Antibody recognition of a clostridial cation transporter

The target is a cation transporter from Clostridia, or possibly one domain of it. The site is a mostly helical surface where acidic and basic side chains lie among aliphatic ones.

Target sequence: MLKKIVISKLMKIKVAHSIPGRIRFKVSSLKDIPEEYMIYEKYLHQALKKLNGIESIDVNRVTGSILITYDIKKVYEEKILNWIEVIKEIGLRNLDLIEKYGESNTEYVVDTIEQQLDEAIKKLA

The binder is an antibody Fv with the starting sequence: VH: EVQLVQSGAEVKKPGSSVKVSCKASGGSFSESIISWVRQAPGQGLEWMGGILVIIDTTNYAQKFQGRVTITADESTSTAYMELSSLRSEDTAVYYCARDRWFIDNVPPSWGQGTLVTVSS VL: NFMLTQPHSVSESPGKTVTISCTRSSGDIEAYNLYWYQQRPGSAPTTVIYRYNKRPSGVPDRFSGSIDSSSNSASLTISGLKTEDEADYYCQSNGVSSADKVFGGGTKLTVL

Every structure and every effect of a mutation described here comes from computational prediction, and none from measurement. Residues are numbered sequentially along each chain, not by an antibody convention. Binder residues carry the prefix VH or VL, and residues without a prefix belong to the target. Each candidate is made from, and compared with, the best design so far, called the parent.

Introducing VH p.Asp104Arg into the binder greatly raises its predicted affinity. The aspartate, in CDR-H3, has no stable partner, and the arginine only grazes Glu78, while nearby VH Phe102 gains contact with Val86. These contacts seem too modest for so large an effect. A plausible reason is electrostatic, since a positive charge replaces a negative one beside an acidic stretch of helix. This candidate becomes the parent.

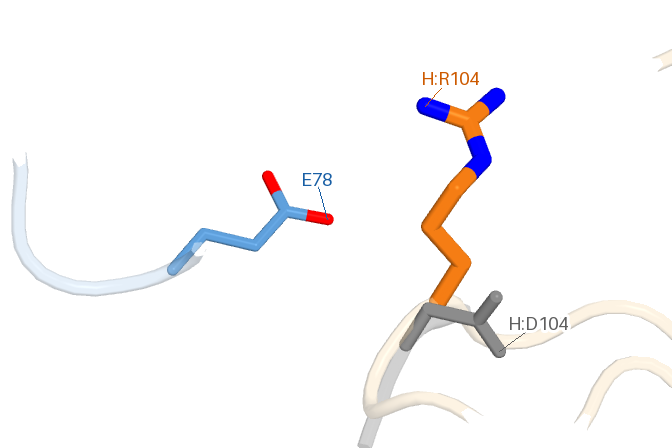
VH p.Asp104Arg beside Glu78, with the old side chain in gray, the new one in orange and the target in blue. These views use one predicted model apiece and draw its polar contacts as dashes; the text follows the consensus of the predictions, so the two can differ.

When VL p.Ala31Asp is applied, binding should strengthen. The alanine, in CDR-L1, rests on Met11, whereas the aspartate lies against Lys12 and forms salt bridges with Lys12 and Lys14. Elsewhere, VL Asp28 pairs with Lys12 and VH Arg104 with Glu78, although VH Ile54 leaves Leu124. Matching this basic patch with a carboxylate probably accounts for the gain, and the mutation is carried forward.

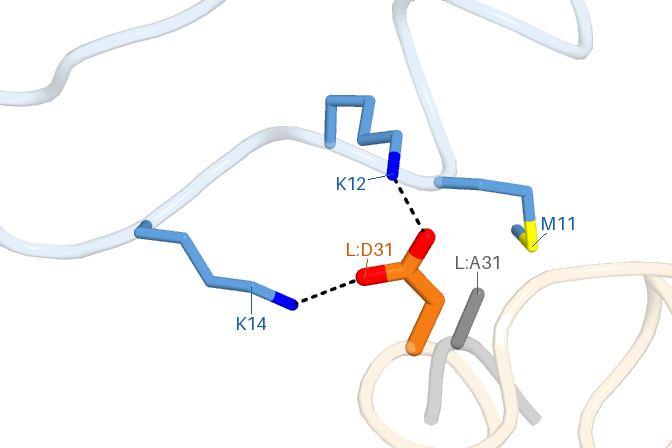
VL p.Ala31Asp with Met11, Lys12 and Lys14.

In silico, VH p.Thr57Ser should leave affinity about the same. The threonine, in CDR-H2, lies against Arg93 and hydrogen-bonds to it. Serine hardly reaches that residue, which suggests that close contact is dispensable if the side chain stays small and neutral. The parent is retained.

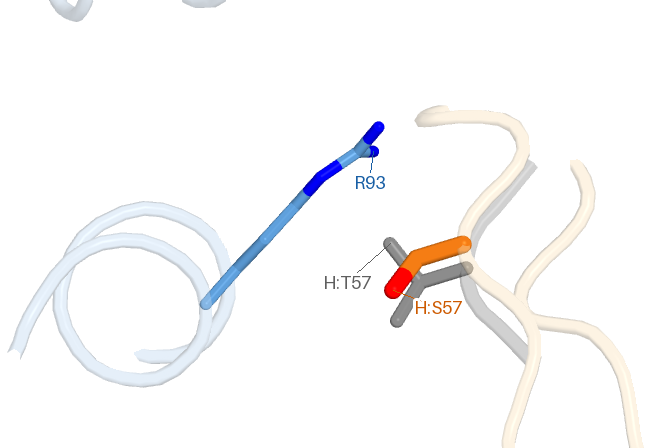
VH p.Thr57Ser next to Arg93.

Swapped into the parent, the reversion VH p.Arg104Asp is predicted to impair binding. By now the arginine rests against Glu78, forms a salt bridge with it and hydrogen-bonds to Asn82. Aspartate keeps none of this, and neighbouring CDR-H3 residues lose some of their packing. The result supports a preference for positive charge here, and arginine stays.

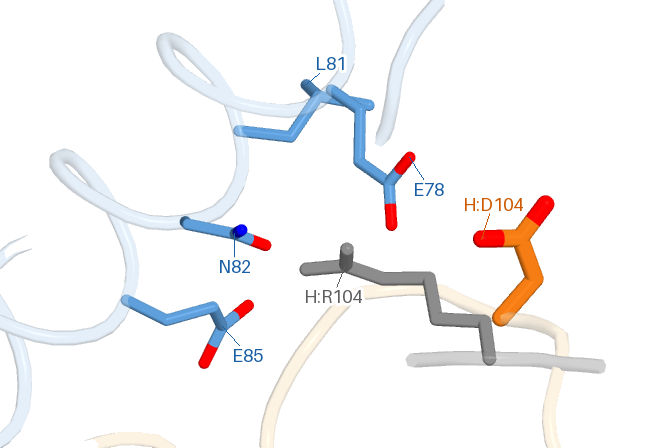
VH p.Arg104Asp with Glu78, Leu81, Asn82 and Glu85.

Introducing VL p.Ser98Arg keeps predicted affinity at about the parent's level. This CDR-L3 position hydrogen-bonds to Glu89 through its backbone both before and after the change. The new charge finds no salt bridge, so the side chain appears to matter little. The mutation is not adopted.

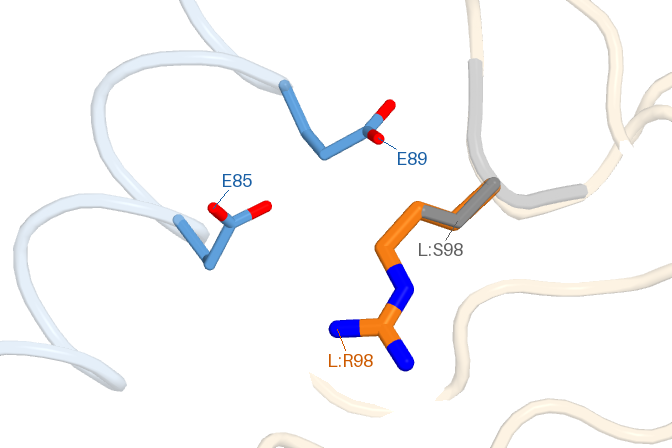
VL p.Ser98Arg near Glu85 and Glu89.

When VH p.Ile55Arg is applied, binding is expected to weaken sharply. The isoleucine, in CDR-H2, nestles against Glu89, Ile90 and Arg93, and its backbone hydrogen-bonds to Arg93. The candidate cannot be placed reliably on the target, so its contacts are unknown. A long cation probably fits poorly in a snug space bordered by another arginine. The parent stands.

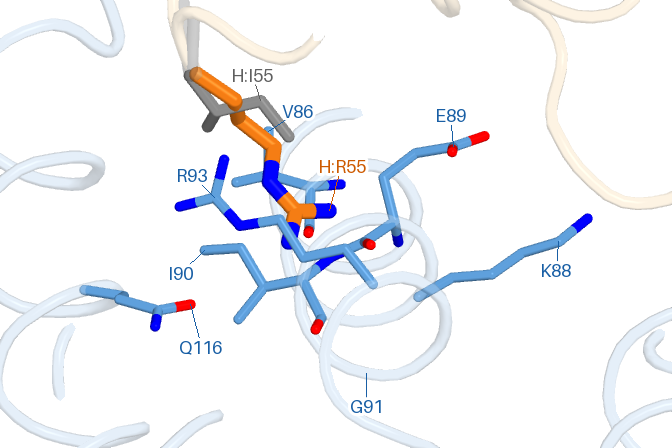
VH p.Ile55Arg, overlaid on the parent's pose, among target residues including Val86, Glu89, Ile90 and Arg93.

In silico, VH p.Trp101Lys should not appreciably alter affinity. The tryptophan of CDR-H3 covers Glu85, Val86 and Glu89, whereas lysine makes a salt bridge with Glu85. CDR-H1 gains hydrogen bonds to the backbone of Lys123 and Ala125, while VH Arg104 loses its bond to Asn82. Gains and losses apparently cancel, and the parent is unchanged.

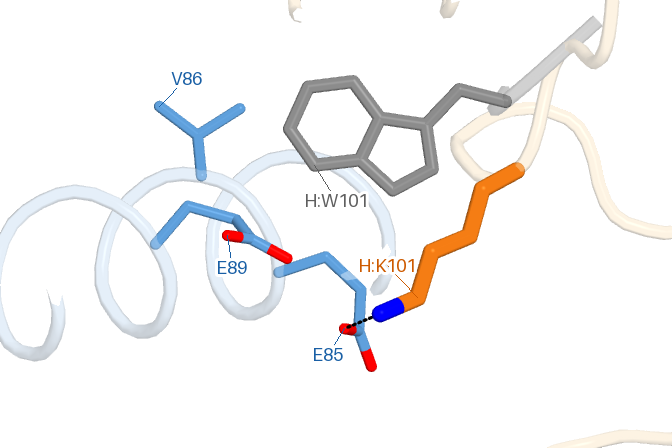
VH p.Trp101Lys with Glu85, Val86 and Glu89.

Placed in the parent, VH p.Thr57Arg severely impairs modelled binding. The arginine gives up threonine's hydrogen bond to Arg93, but pairs with Glu89 and lies against Leu92 and Arg93. Meanwhile VL Asp28, VL Tyr32 and VL Val96 lose their contacts with Lys12, Met11 and Ile7, respectively. The bulky side chain may win its salt bridge at the cost of unseating VL. The candidate is set aside.

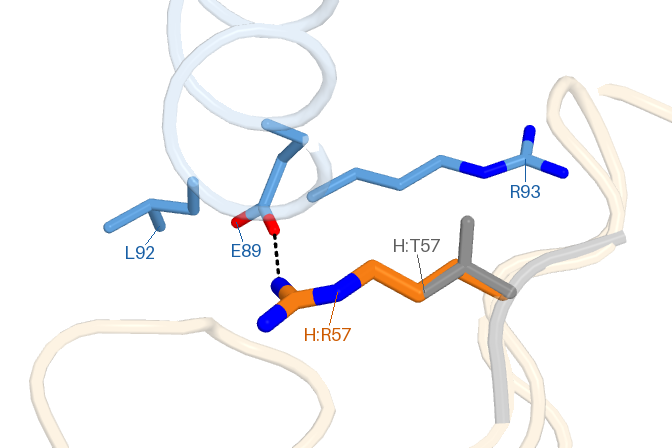
VH p.Thr57Arg with Glu89, Leu92 and Arg93.

Introducing VL p.Tyr32Val leaves computed affinity essentially where it was. The tyrosine ring leans on Met11, which the shorter valine only brushes. New backbone hydrogen bonds, from VL Glu30 and VL Asp31 to Lys14 and from VH Ile54 to Lys123, may compensate. The parent keeps its tyrosine.

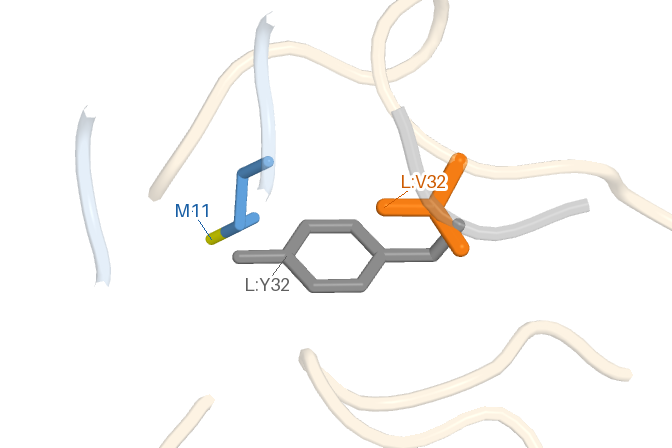
VL p.Tyr32Val beside Met11.

When VH p.Ile54Thr is applied, binding should persist much as before. The isoleucine sits against Lys123, near the target's C terminus, and threonine keeps only a glancing contact. That packing seems to contribute little, and the parent remains in place.

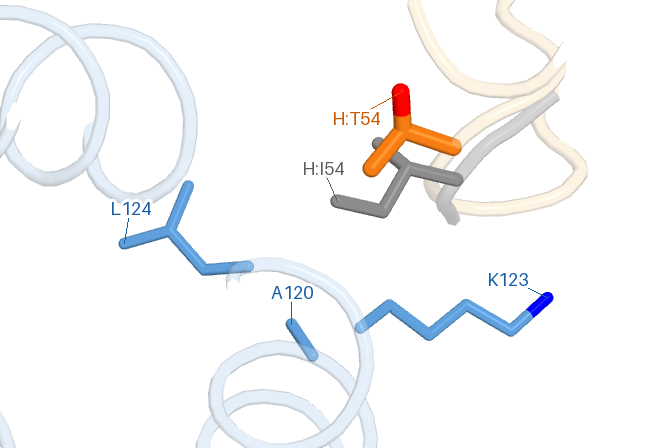
VH p.Ile54Thr with Ala120, Lys123 and Leu124.

In silico, VL p.Val96Gly should lower affinity. The valine, in CDR-L3, spans the hydrophobic side chains of Ile7 and Leu92, whereas glycine scarcely meets Leu92. VL Asp28 also parts from Lys12, and VL Tyr32 from Met11. Valine probably both buries nonpolar surface and steadies VL on the target, and it is retained.

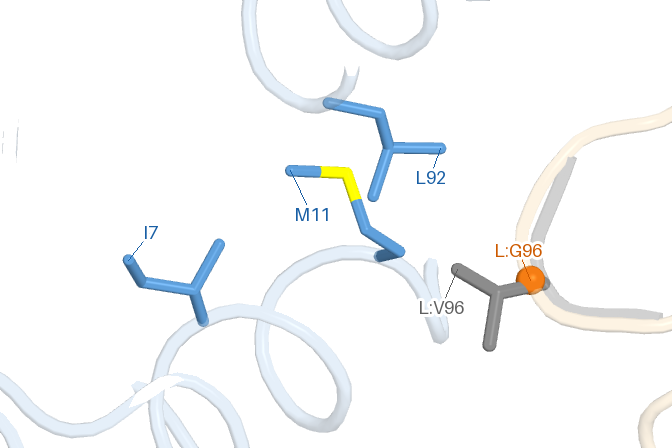
VL p.Val96Gly with Ile7, Met11 and Leu92.

Swapped into the parent, VL p.Ser97Asn is predicted to impair binding greatly. Serine hydrogen-bonds to Glu89, but asparagine, although also polar, merely skims Glu89 and Leu92. On the other chain, VH Arg104 loses its salt bridge to Glu78 and its bond to Asn82. The longer amide may be unable to reproduce serine's geometry, disturbing the wider fit. Serine stays.

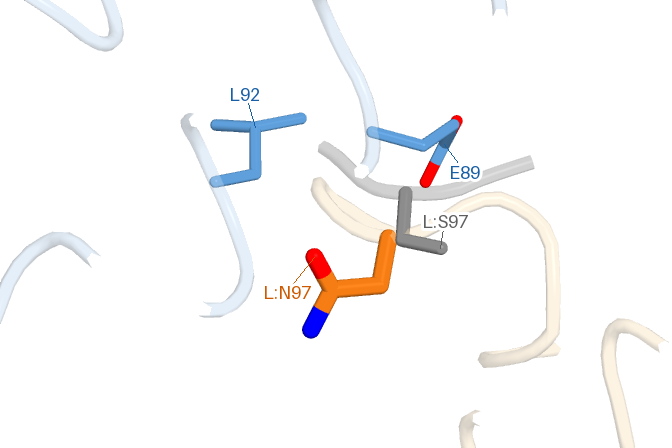
VL p.Ser97Asn near Glu89 and Leu92.

Introducing VH p.Glu31Ile together with VH p.Trp101Leu raises predicted affinity. In CDR-H1, a glutamate with no lasting contact gives way to an isoleucine that lightly touches Asn82 and Leu124. The leucine keeps tryptophan's packing against Glu85 and Val86, but not Glu89. VH Ser30 engages Lys123 and VH Ile54 regains Leu124, while VH Thr57 and VH Phe102 shed some packing. Removing a negative charge near the acidic helix may help, as may a more compact CDR-H3 side chain, but neither mutation is tested alone. Both pass into the new parent.

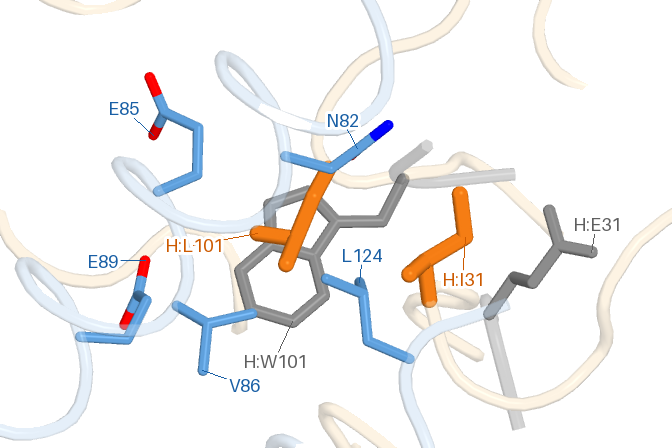
VH p.Glu31Ile and VH p.Trp101Leu with Asn82, Glu85, Val86, Glu89 and Leu124.

When VH p.Ile55Val and VH p.Thr57Asp are applied together, binding should weaken. Valine preserves the contact with Ile90 and the backbone bond to Arg93, but no longer packs against Glu89 or Arg93. Aspartate loses threonine's hydrogen bond to Arg93 and brings a negative charge close to Glu89. Looser packing, repulsion or both could be responsible, and neither mutation is kept.

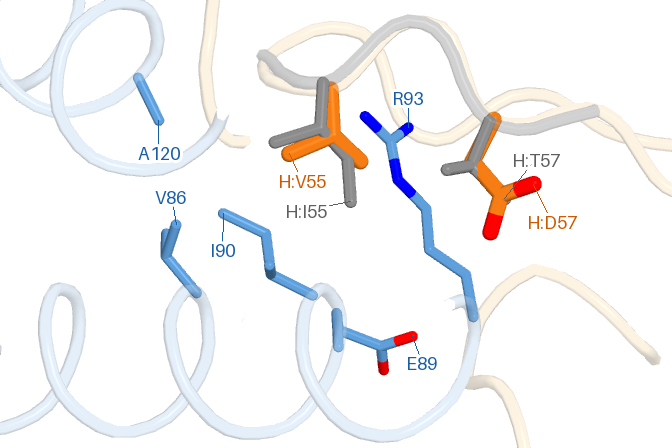
VH p.Ile55Val and VH p.Thr57Asp with Val86, Glu89, Ile90, Arg93 and Ala120.

In silico, VL p.Tyr32Phe should have little effect on affinity. Phenylalanine rests on Met11 as tyrosine does, so the hydroxyl appears unnecessary. The parent is retained.

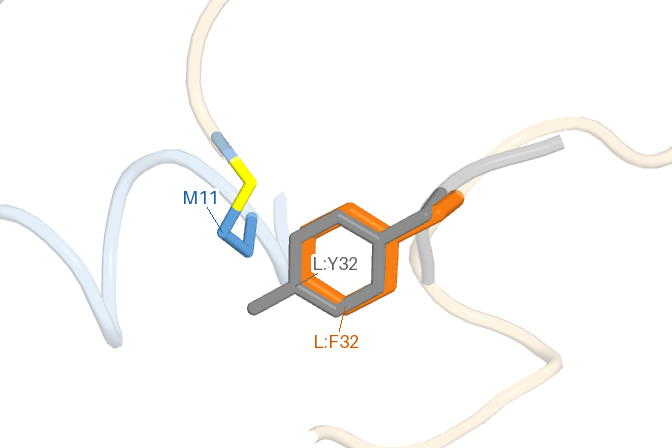
VL p.Tyr32Phe beside Met11.

The best design overall carries VH p.Glu31Ile, VH p.Trp101Leu, VH p.Asp104Arg and VL p.Ala31Asp. Its interface is modelled with confidence, and it is predicted to bind far better than the starting Fv.

Final sequence: VH: EVQLVQSGAEVKKPGSSVKVSCKASGGSFSISIISWVRQAPGQGLEWMGGILVIIDTTNYAQKFQGRVTITADESTSTAYMELSSLRSEDTAVYYCARDRLFIRNVPPSWGQGTLVTVSS VL: NFMLTQPHSVSESPGKTVTISCTRSSGDIEDYNLYWYQQRPGSAPTTVIYRYNKRPSGVPDRFSGSIDSSSNSASLTISGLKTEDEADYYCQSNGVSSADKVFGGGTKLTVL

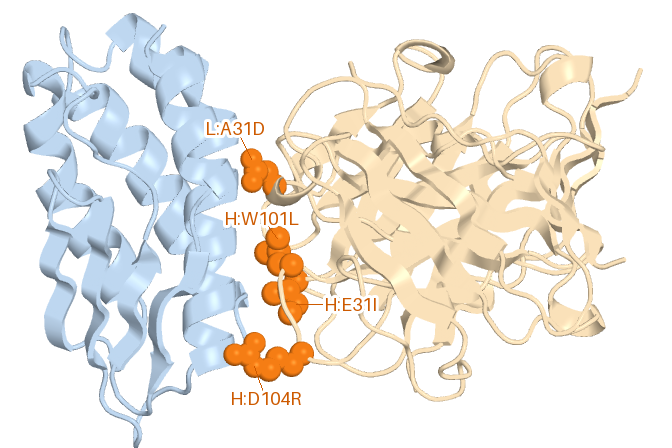
The final complex, with the target in pale blue, the binder in pale orange and the side chains that differ from the start as orange spheres.

The predictions favor a binder that complements the oppositely charged patches of this target. VH Arg104 faces the acidic one, where in the final model it forms a salt bridge with Glu77 and a backbone hydrogen bond with Glu78. VL Asp31, alongside VL Asp28, meets the basic one at Lys12. Hydrophobic side chains are favored at VH Ile55, against Ile90 and its neighbours, and at VL Val96, against Ile7 and Leu92. The pairing of VH Ile31 with VH Leu101 is also favored, though only as a joint result. Around Glu89 and Arg93 the preference is for small hydroxyl residues, namely serine at VL 97 and threonine or serine at VH 57. VH 54, VL 32 and VL 98 tolerate the substitutions tried.

The predictions disfavor aspartate at VH 104, arginine at VH 55 or VH 57, glycine at VL 96, asparagine at VL 97, and the combination of VH Val55 with VH Asp57. A complementary charge appears to help only where its side chain fits without displacing the rest of the interface.